# Side-chain changes in a minibinder against a dockerin domain protein

The starting design is an 85-residue minibinder whose first strand pairs with an extended stretch of its target, a dockerin type I domain-containing protein from Bacillaceae. None of these binders has been made or tested, so all structures and binding effects are computed predictions.

Target sequence: MYGISDRIGTESVAVATAGDINIDNIIDINDALAIETYWGTNKRSADINSDGTVDAKDFAYVEKKFLMQNPAVEIAPKPVKKYKGKTIDIIKSELGIQ

Starting binder: QHYIQSEVNLDGNPGNFTRIIFPPGASKREIRRKVRREKRRFRRRINREGAGQFSPRQRRRMIRSFDRKMDRAQKAIIKLIEADQ

The two are predicted to dock like this:
């Protein structure tokens, strides 16, 4: 395909459960790692409550629904509980969250 | 809680990122109202910012496409909230 017109708009619409930062239909260690990665920044995908800061309120969404699969999809990926030995509890502690 | 997320790019600018958050137990009326509001916002933006960039036919097509996606998202949100009950 040759040439893409700047006049063609793009739009996307997605549905997600709060805490599913990468919109892969699961809430798992990857979402907790994303909160850690963007901690203190305004990264929109990780700023779940849209208050301008990625912080403990956003982490709480991941924690509350940890290991959930989206029940509205036929096939959802298997949630991953930890990554290279890091669990959600370890990430929580390292971030200073009570 | 669950959300509908949209990202819109009309002229090469990084998009309008909108997140509509639905609390547990949100009513169907509330869900439909918020979706209708976002449909109106998109239509107004296309007709305002798209003038001079897109033909009327192109703009109508874009609005229809967004409306369909939002209608599907509305149905999905209702199913998710009902599954929470």
């Amino acid at each position: 395909m040759y040439g893409i017109s700047d006049r063609i708009g793009t739009e996307s619409v997605a549905v997600a459960t709060a805490g599913d930062i990468n919109i892969d239909n699961i809430i798992d260690i990857n979402d907790a790692l994303a909160i850690e990665t963007y901690w203190g920044t305004n990264k929109r995908s990780a700023d779940i409550n849209s208050d301008g800061t990625v912080d403990a309120k956003d982490f709480a969404y991941v924690e509350k629904k940890f290991l959930m699969q989206n029940p509205a999809v036929e096939i959802a990926p298997k949630p991953v509980k930890k990554y290279k030995g890091k669990t959600i509890d370890i990430i929580k502690s390292e971030l200073g969250i009570q | 809680q669950h959300y509908i997320q949209s990202e819109v790019n009309l002229d090469g600018n990084p998009g309008n990122f909108t997140r509509i958050i639905f609390p547990p137990g949100a009513s169907k009326r509330e869900i439909r109202r918020k979706v209708r509001r976002e449909k109106r916002r998109f239509r107004r933006r296309i007709n305002r910012e798209g003038a001079g960039q897109f033909s009327p036919r192109q703009r109508r097509r874009m609005i229809r496409s967004f409306d369909r996606k939002m209608d599907r998202a509305q149905k999905a949100i209702i199913k998710l909230i009902e599954a929470d009950q």

Binder Gln1, Tyr3, Gln5, Glu7 and Asn9 form a ladder of backbone hydrogen bonds with target Ala18, Ala16, Ala14, Ser12 and Thr10. The binder's second helix covers target Glu11, Val13 and Val15, while binder Phe17 and Arg19 meet the loop around target Arg44.

Each mutant is built on the baseline, meaning the best design so far. Residues belong to the binder unless marked as the target's.

## Gln53→Glu

Gln53 sits in a loop and only grazes target Arg7. Swap in Gln53→Glu and the binder is predicted to bind about like the baseline, which stays. The mutant has no reliable pose, so there is no evidence that the new acid finds that arginine.

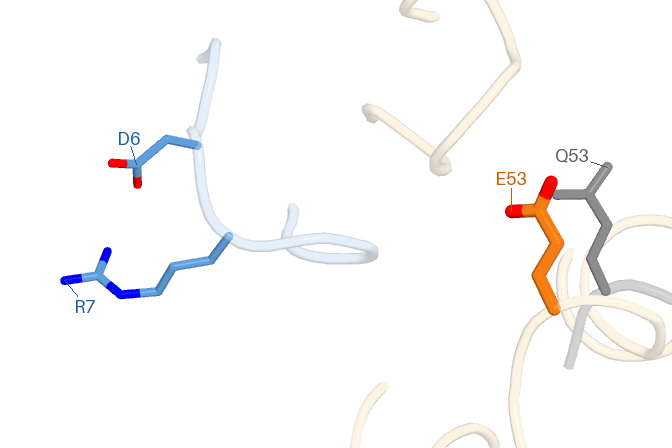
Gln53→Glu near target Asp6 and Arg7, with the old side chain gray, the new one orange and target residues blue. Only one of the repeated predictions is pictured each time, with dashes for its possible hydrogen bonds; the description keeps to bonds found in a majority of the models.

## His2→Phe

His2, on the first strand, rests against target Thr17 and hydrogen-bonds to it. The His2→Phe mutant's predicted grip is looser than before. Its placement is uncertain, but phenylalanine's ring lacks histidine's nitrogens, so the lost hydrogen bond is a plausible cause.

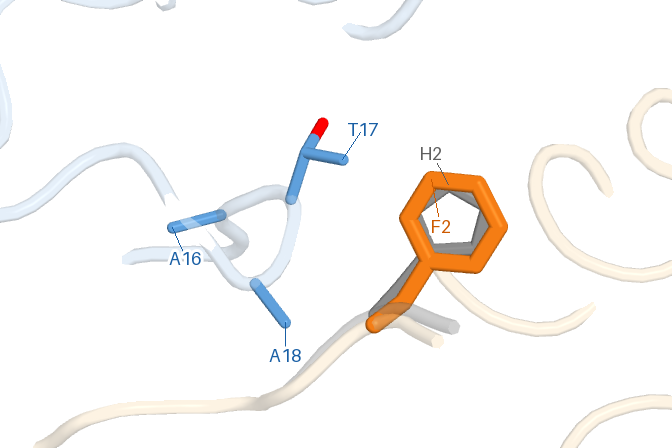
His2→Phe beside target Ala16, Thr17 and Ala18.

## Tyr3→Phe/Ser65→His/Leu80→Ile

Tyr3 lies over target Ala16 and Ala18. On the second helix, Ser65 hydrogen-bonds to target Glu11, and Leu80 touches target Pro71 and Ala72. Against the baseline, this trio likely loses on predicted binding. No dependable pose emerges, and the three effects cannot be separated.

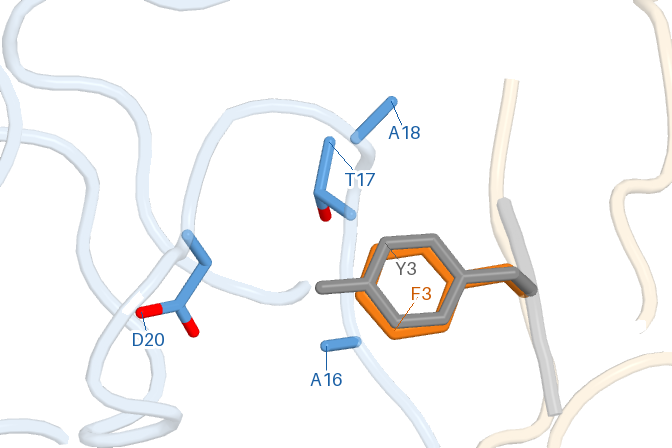
Tyr3→Phe with target Ala16, Ala18 and Asp20.

## Leu80→Ala

This change trims the side chain that meets target Pro71 and Ala72. Put in Leu80→Ala and the design ends up a weaker binder in the prediction. The complex is poorly defined, but alanine is probably too short to fill leucine's hydrophobic niche.

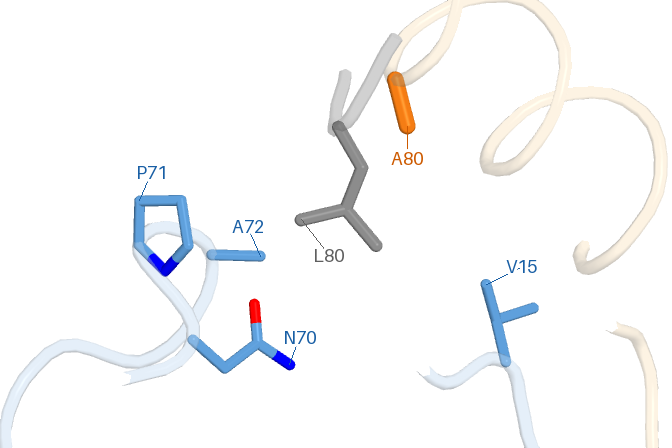
Leu80→Ala near target Val15, Pro71 and Ala72.

## Val8→Leu

Val8, at the end of the first strand, brushes target Thr10 and Glu11. The Val8→Leu mutant's modelled grip is tighter than before, and it becomes the baseline.

Leu8 itself still only brushes those residues. Elsewhere, Asn9 gains a hydrogen bond to the backbone of target Arg7, Phe42 meets target Glu11, and Phe54 trades target Arg7 for Gly9. The larger side chain may act indirectly, by adjusting how its surroundings sit.

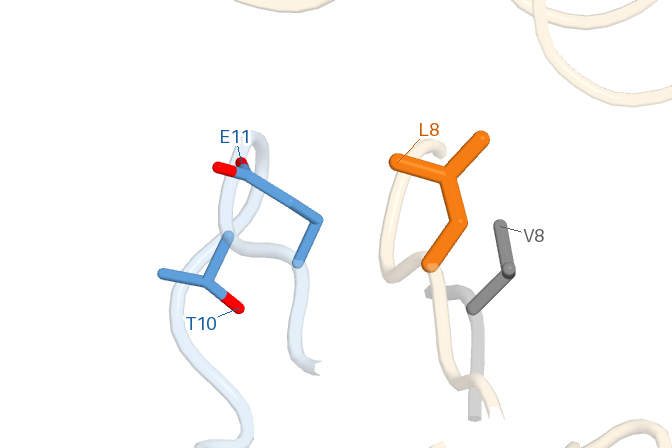
Val8→Leu beside target Thr10 and Glu11.

## Lys79→Ile/Leu80→Ala

Both helix residues touch target Ala72, and Leu80 also reaches target Pro71. Against the baseline, the pair is predicted to lose heavily on binding. It has no trustworthy pose. Ala80 is unfavorable alone and Ile79 may add to the cost, though the baseline differs between those comparisons.

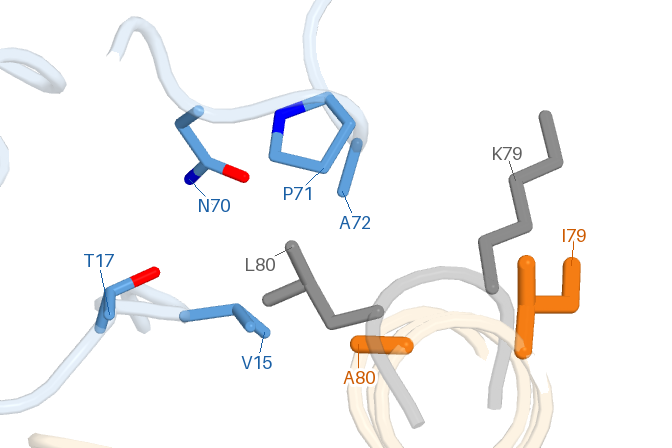
Lys79→Ile/Leu80→Ala with target Val15, Pro71 and Ala72.

## Gln5→His/Asn9→Phe/Lys69→Arg

Gln5 pairs with target Ala14, and Asn9 hydrogen-bonds to the backbone of target Ser5, Asp6 and Arg7. Lys69 forms a salt bridge with target Glu11 and touches target Val13. Make these changes and the binder is expected to end up far weaker. Its position is unresolved, but one suspect is the loss of Asn9's amide, whose bonds phenylalanine cannot replace.

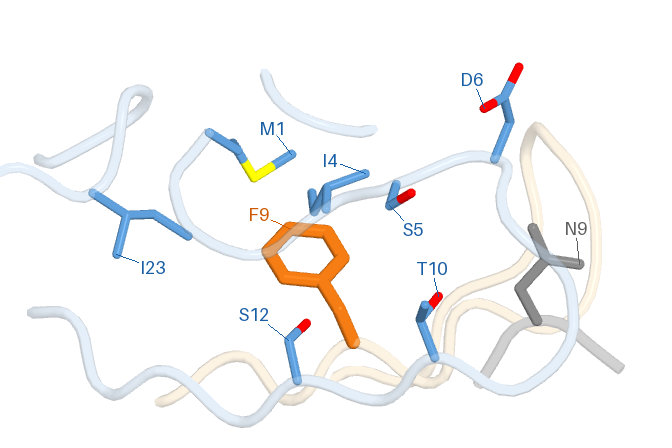
Asn9→Phe, overlaid on the baseline pose, near target Ser5, Asp6 and Thr10.

## Gln5→Phe/Asn9→Tyr/Gln53→Met

Gln5 and Asn9 hold the contacts just described, while Gln53 now skims target Ile8. This mutant's computed grip is looser than before.

Phe5 and Tyr9 keep their backbone pairing, and Phe5 adds contact with target Ala16 and Ile23. However, Tyr9 lies against target Ser5, Asp6 and Arg7 without asparagine's hydrogen bonds, and Gln1, Tyr3 and Phe17 also give up contacts. These losses may outweigh the added packing.

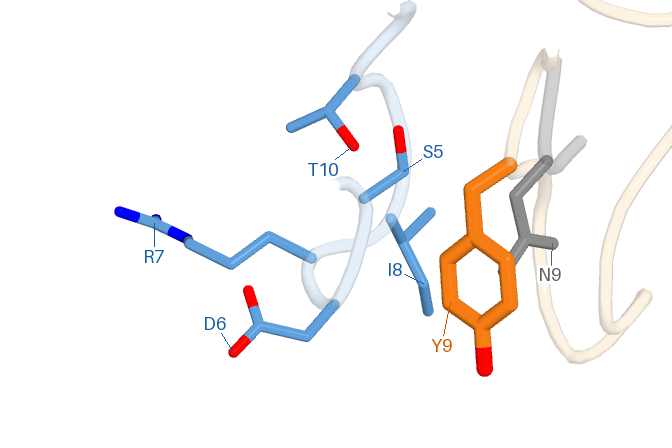
Asn9→Tyr beside target Ser5, Asp6 and Arg7.

## Gln1→Arg/Glu7→Gln/Met70→Gln

Gln1 touches target Ala18 and Tyr61, Glu7 meets target Ile4 and Ser12, and Met70 covers target Val13. Against the baseline, this set likely loses by a wide margin on predicted binding. The model settles on no clear arrangement. A polar glutamine beside the target valine could contribute, but nothing isolates it.

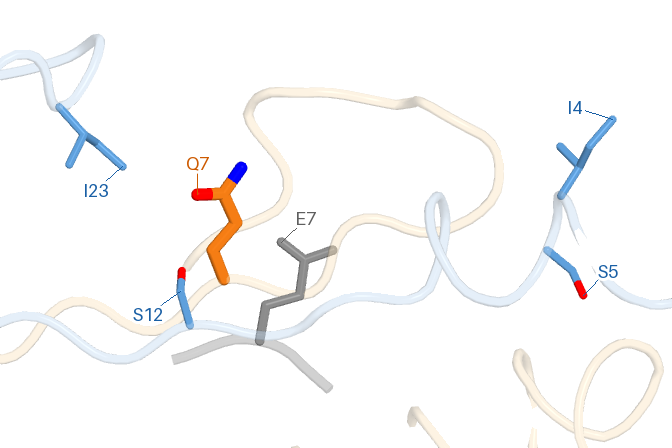
Glu7→Gln near target Ile4, Ser5 and Ser12.

## Tyr3→His/Gln5→Trp/Gly12→Met

Tyr3 and Gln5 pair with target Ala16 and Ala14, and loop residue Gly12 lightly touches target Ile8. Swap in all three and the predicted result is a much weaker binder. With no firm pose, the contacts offer no explanation, though tryptophan's bulk and the loss of glycine's flexibility are candidates.

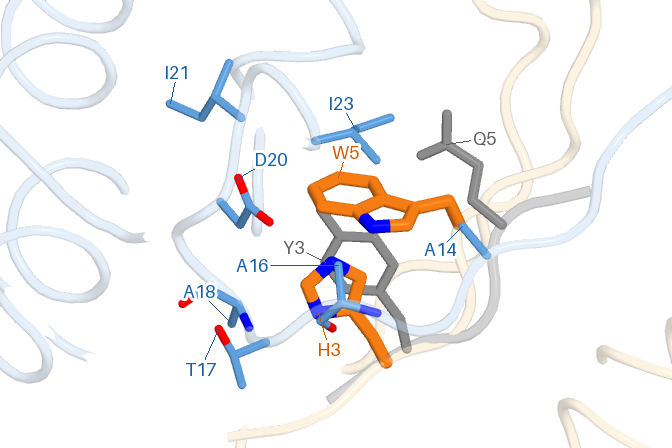
Tyr3→His/Gln5→Trp with target Ala14, Ala16, Ala18 and Ile23.

## Glu7→Ser/Phe17→Glu

Glu7 meets target Ile4 and Ser12, while Phe17 lies against target Arg44 and bonds to it through the backbone. The double mutant's predicted hold is looser than before.

Ser7 adds a hydrogen bond to target Ser12 but leaves target Ile4. Glu17 hardly reaches target Arg44, and Asn9 loses bonds to target Arg7 and Gly9. No salt bridge appears, suggesting that a ring against this arginine may serve better than an opposite charge.

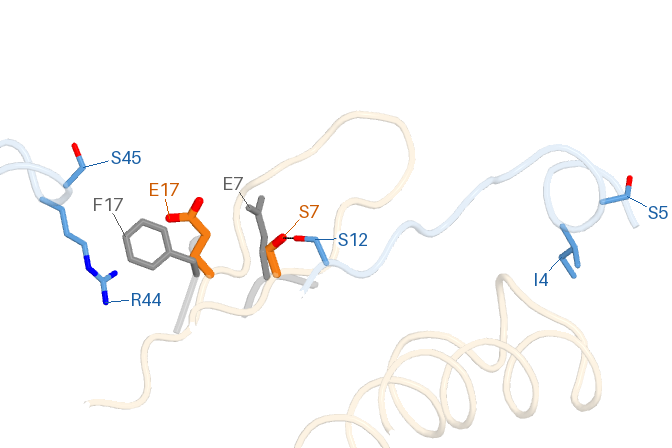
Glu7→Ser/Phe17→Glu with target Ile4, Ser12 and Arg44.

## Leu10→Met/Met70→His/Leu80→Phe

Loop residue Leu10 grazes target Ile8, Met70 covers target Val13, and Leu80 meets target Pro71 and Ala72. Against the baseline, the combination is expected to lose badly on binding. Its contacts cannot be placed reliably. Rigid rings may fit poorly where the helix had flexible side chains.

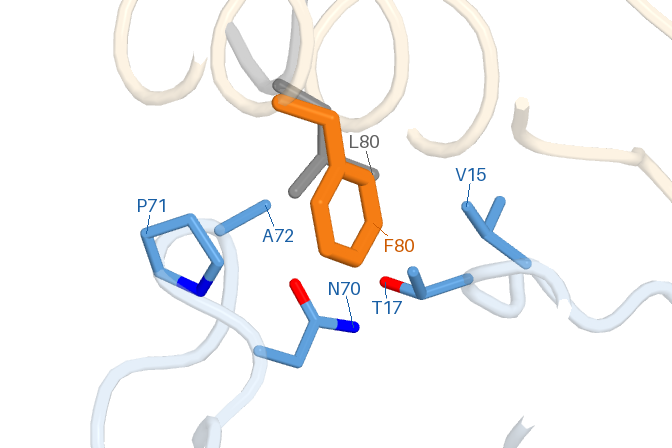
Leu80→Phe near target Val15, Pro71 and Ala72.

## Ser6→Leu/Lys69→Leu

Ser6, on the first strand, has only slight contact with target Ser12 and Val13. Lys69 bonds to target Glu11 and touches target Val13. Swap in both leucines and the design ends up a stronger predicted binder, so they join Leu8 in the baseline.

Both now press against target Val13, and Leu69 also reaches target Ile4, Asp6 and Ile8. Burying this largely hydrophobic patch seems to repay the lost salt bridge, although neither change can take the credit alone.

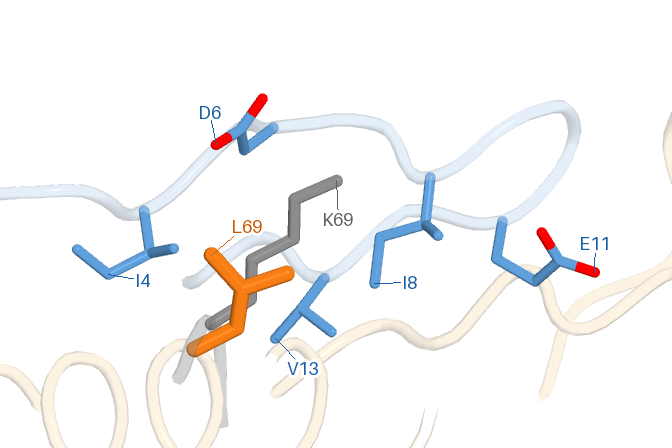
Lys69→Leu among target Ile4, Asp6, Ile8, Glu11 and Val13.

## Tyr3→Arg/Leu69→Val

Tyr3 rests on target Ala16, and Leu69 spans the patch beside target Val13. This mutant's modelled grip is far looser than before. No convincing pose results. Valine has less reach than leucine and suits helices less well, while arginine puts a charge by a nonpolar surface, so either could be responsible.

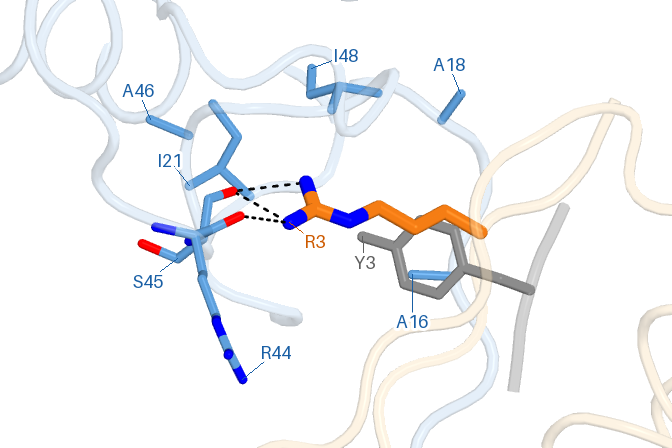
Tyr3→Arg near target Ala16, Ala18 and Arg44.

## Ile4→Leu/Glu7→Asp

On the first strand, Ile4 skims target Val13, Ala14 and Val15, and Glu7 pairs with target Ser12. Against the baseline, the pair likely loses a great deal of predicted binding. Yet Leu4 sits against target Val13 and Asp7 keeps the backbone pairing, so the contacts do not explain the drop.

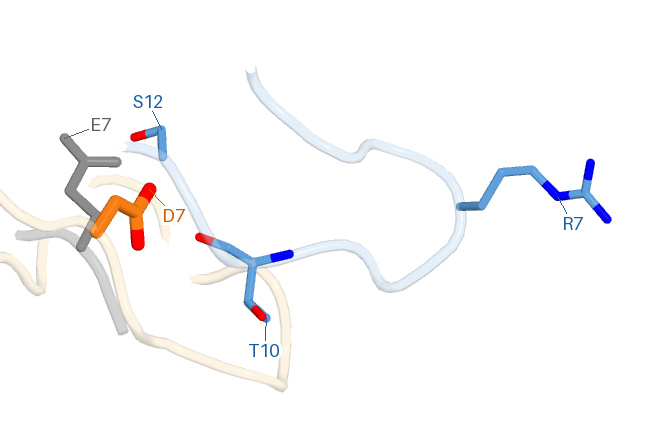
Glu7→Asp with target Arg7, Thr10 and Ser12.

## Leu10→Asn/Arg19→His/Leu69→Arg

Leu10 has no lasting target contact, and Leu69 covers the patch at target Val13. Arg19, on the second strand, hydrogen-bonds to the backbone of target Arg44 and Ser45. Introduce these changes and computed binding ends up far weaker. The pose is uncertain, but histidine may fall short of that backbone, and Arg69 would bring charge into a greasy site.

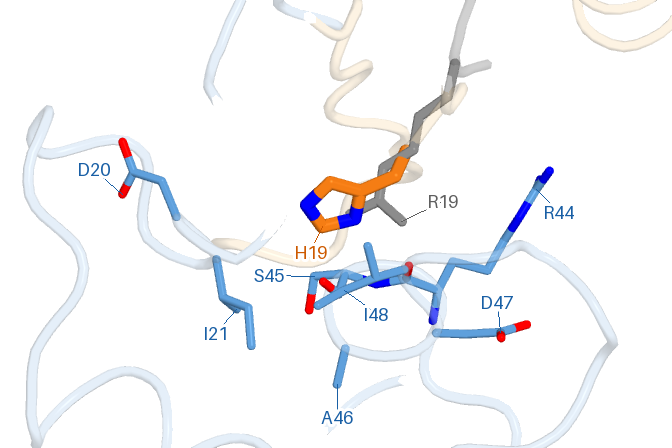
Arg19→His near target Arg44, Ser45 and Asp47.

## Glu7→Arg/Ile46→Val/Ile81→Phe

Glu7 pairs with target Ser12, whereas Ile46 and Ile81, on the first and second helices, make no consistent target contact. This mutant's predicted grip is tighter than before, and all three changes enter the baseline.

Arg7 keeps the pairing and adds a backbone hydrogen bond and packing with target Glu11. Leu8 shifts to target Thr10 and Asn9 pairs with target Gly9, while Phe66 and Met70 leave target Val13. Better strand pairing is a plausible reason, perhaps helped by less repulsion near the target glutamate. The helix changes may also contribute indirectly.

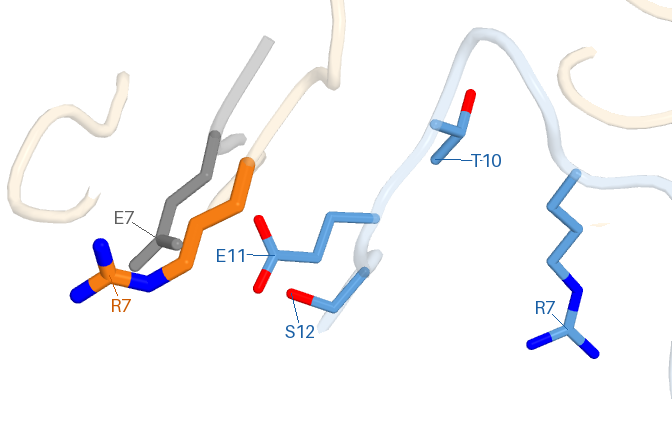
Glu7→Arg beside target Thr10, Glu11 and Ser12.

## Leu8→Lys/Arg19→Glu/Ala83→Lys

Leu8 touches target Thr10, Arg19 bonds to the backbone of target Arg44 and Ser45, and Ala83 meets target Pro71. Against the baseline, this trio is predicted to lose severely on binding. It has no well-defined pose. Glutamate cannot donate arginine's hydrogen bonds, and the lysines may disturb close packing.

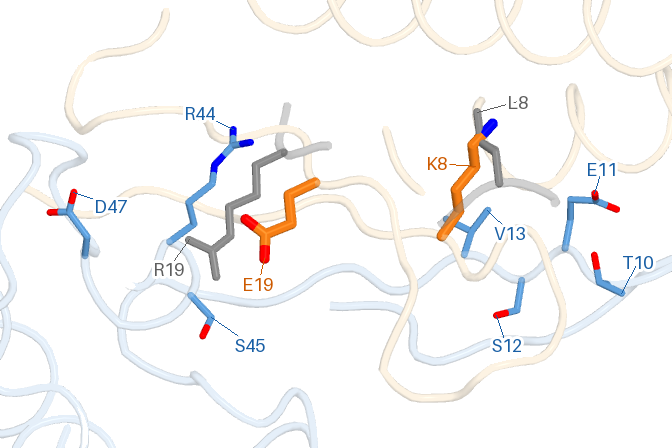
Leu8→Lys/Arg19→Glu with target Thr10, Glu11, Arg44 and Ser45.

## What this target wants from a binder

The best design carries Ser6→Leu/Glu7→Arg/Val8→Leu/Ile46→Val/Lys69→Leu/Ile81→Phe. It is predicted to bind far better than the start, with a confidently modelled interface.

Final binder: QHYIQLRLNLDGNPGNFTRIIFPPGASKREIRRKVRREKRRFRRRVNREGAGQFSPRQRRRMIRSFDRLMDRAQKAIIKLFEADQ

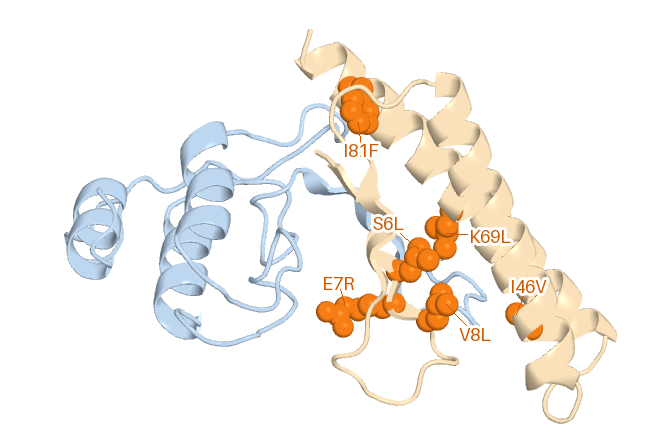
The final complex, with the target pale blue, the binder pale orange and changed side chains as orange spheres.

The predictions favor a binder whose first nine residues pair with the target backbone from Gly9 to Ala18. Along that stretch, they favor a hydrogen-bonding histidine at position 2 and leucine at 8, each supported by a single change. Tyr3, Arg7 and the small amide of Asn9 also appear suitable, though that evidence comes from combined changes.

Beside the strand, the predictions favor aliphatic packing, with Leu6 and Leu69 together on target Val13, and Leu80 against target Val15, Pro71 and Ala72. At the target's Arg44 loop, they favor keeping the ring of Phe17 and the long hydrogen-bond donor Arg19.

They argue against shrinking Leu80 and, less directly, against rings at position 9, acids at 17 or 19, and short or charged replacements for Leu69. Even conservative strand changes deserve caution, since Ile4→Leu/Glu7→Asp keeps the backbone pairing yet sharply lowers predicted binding.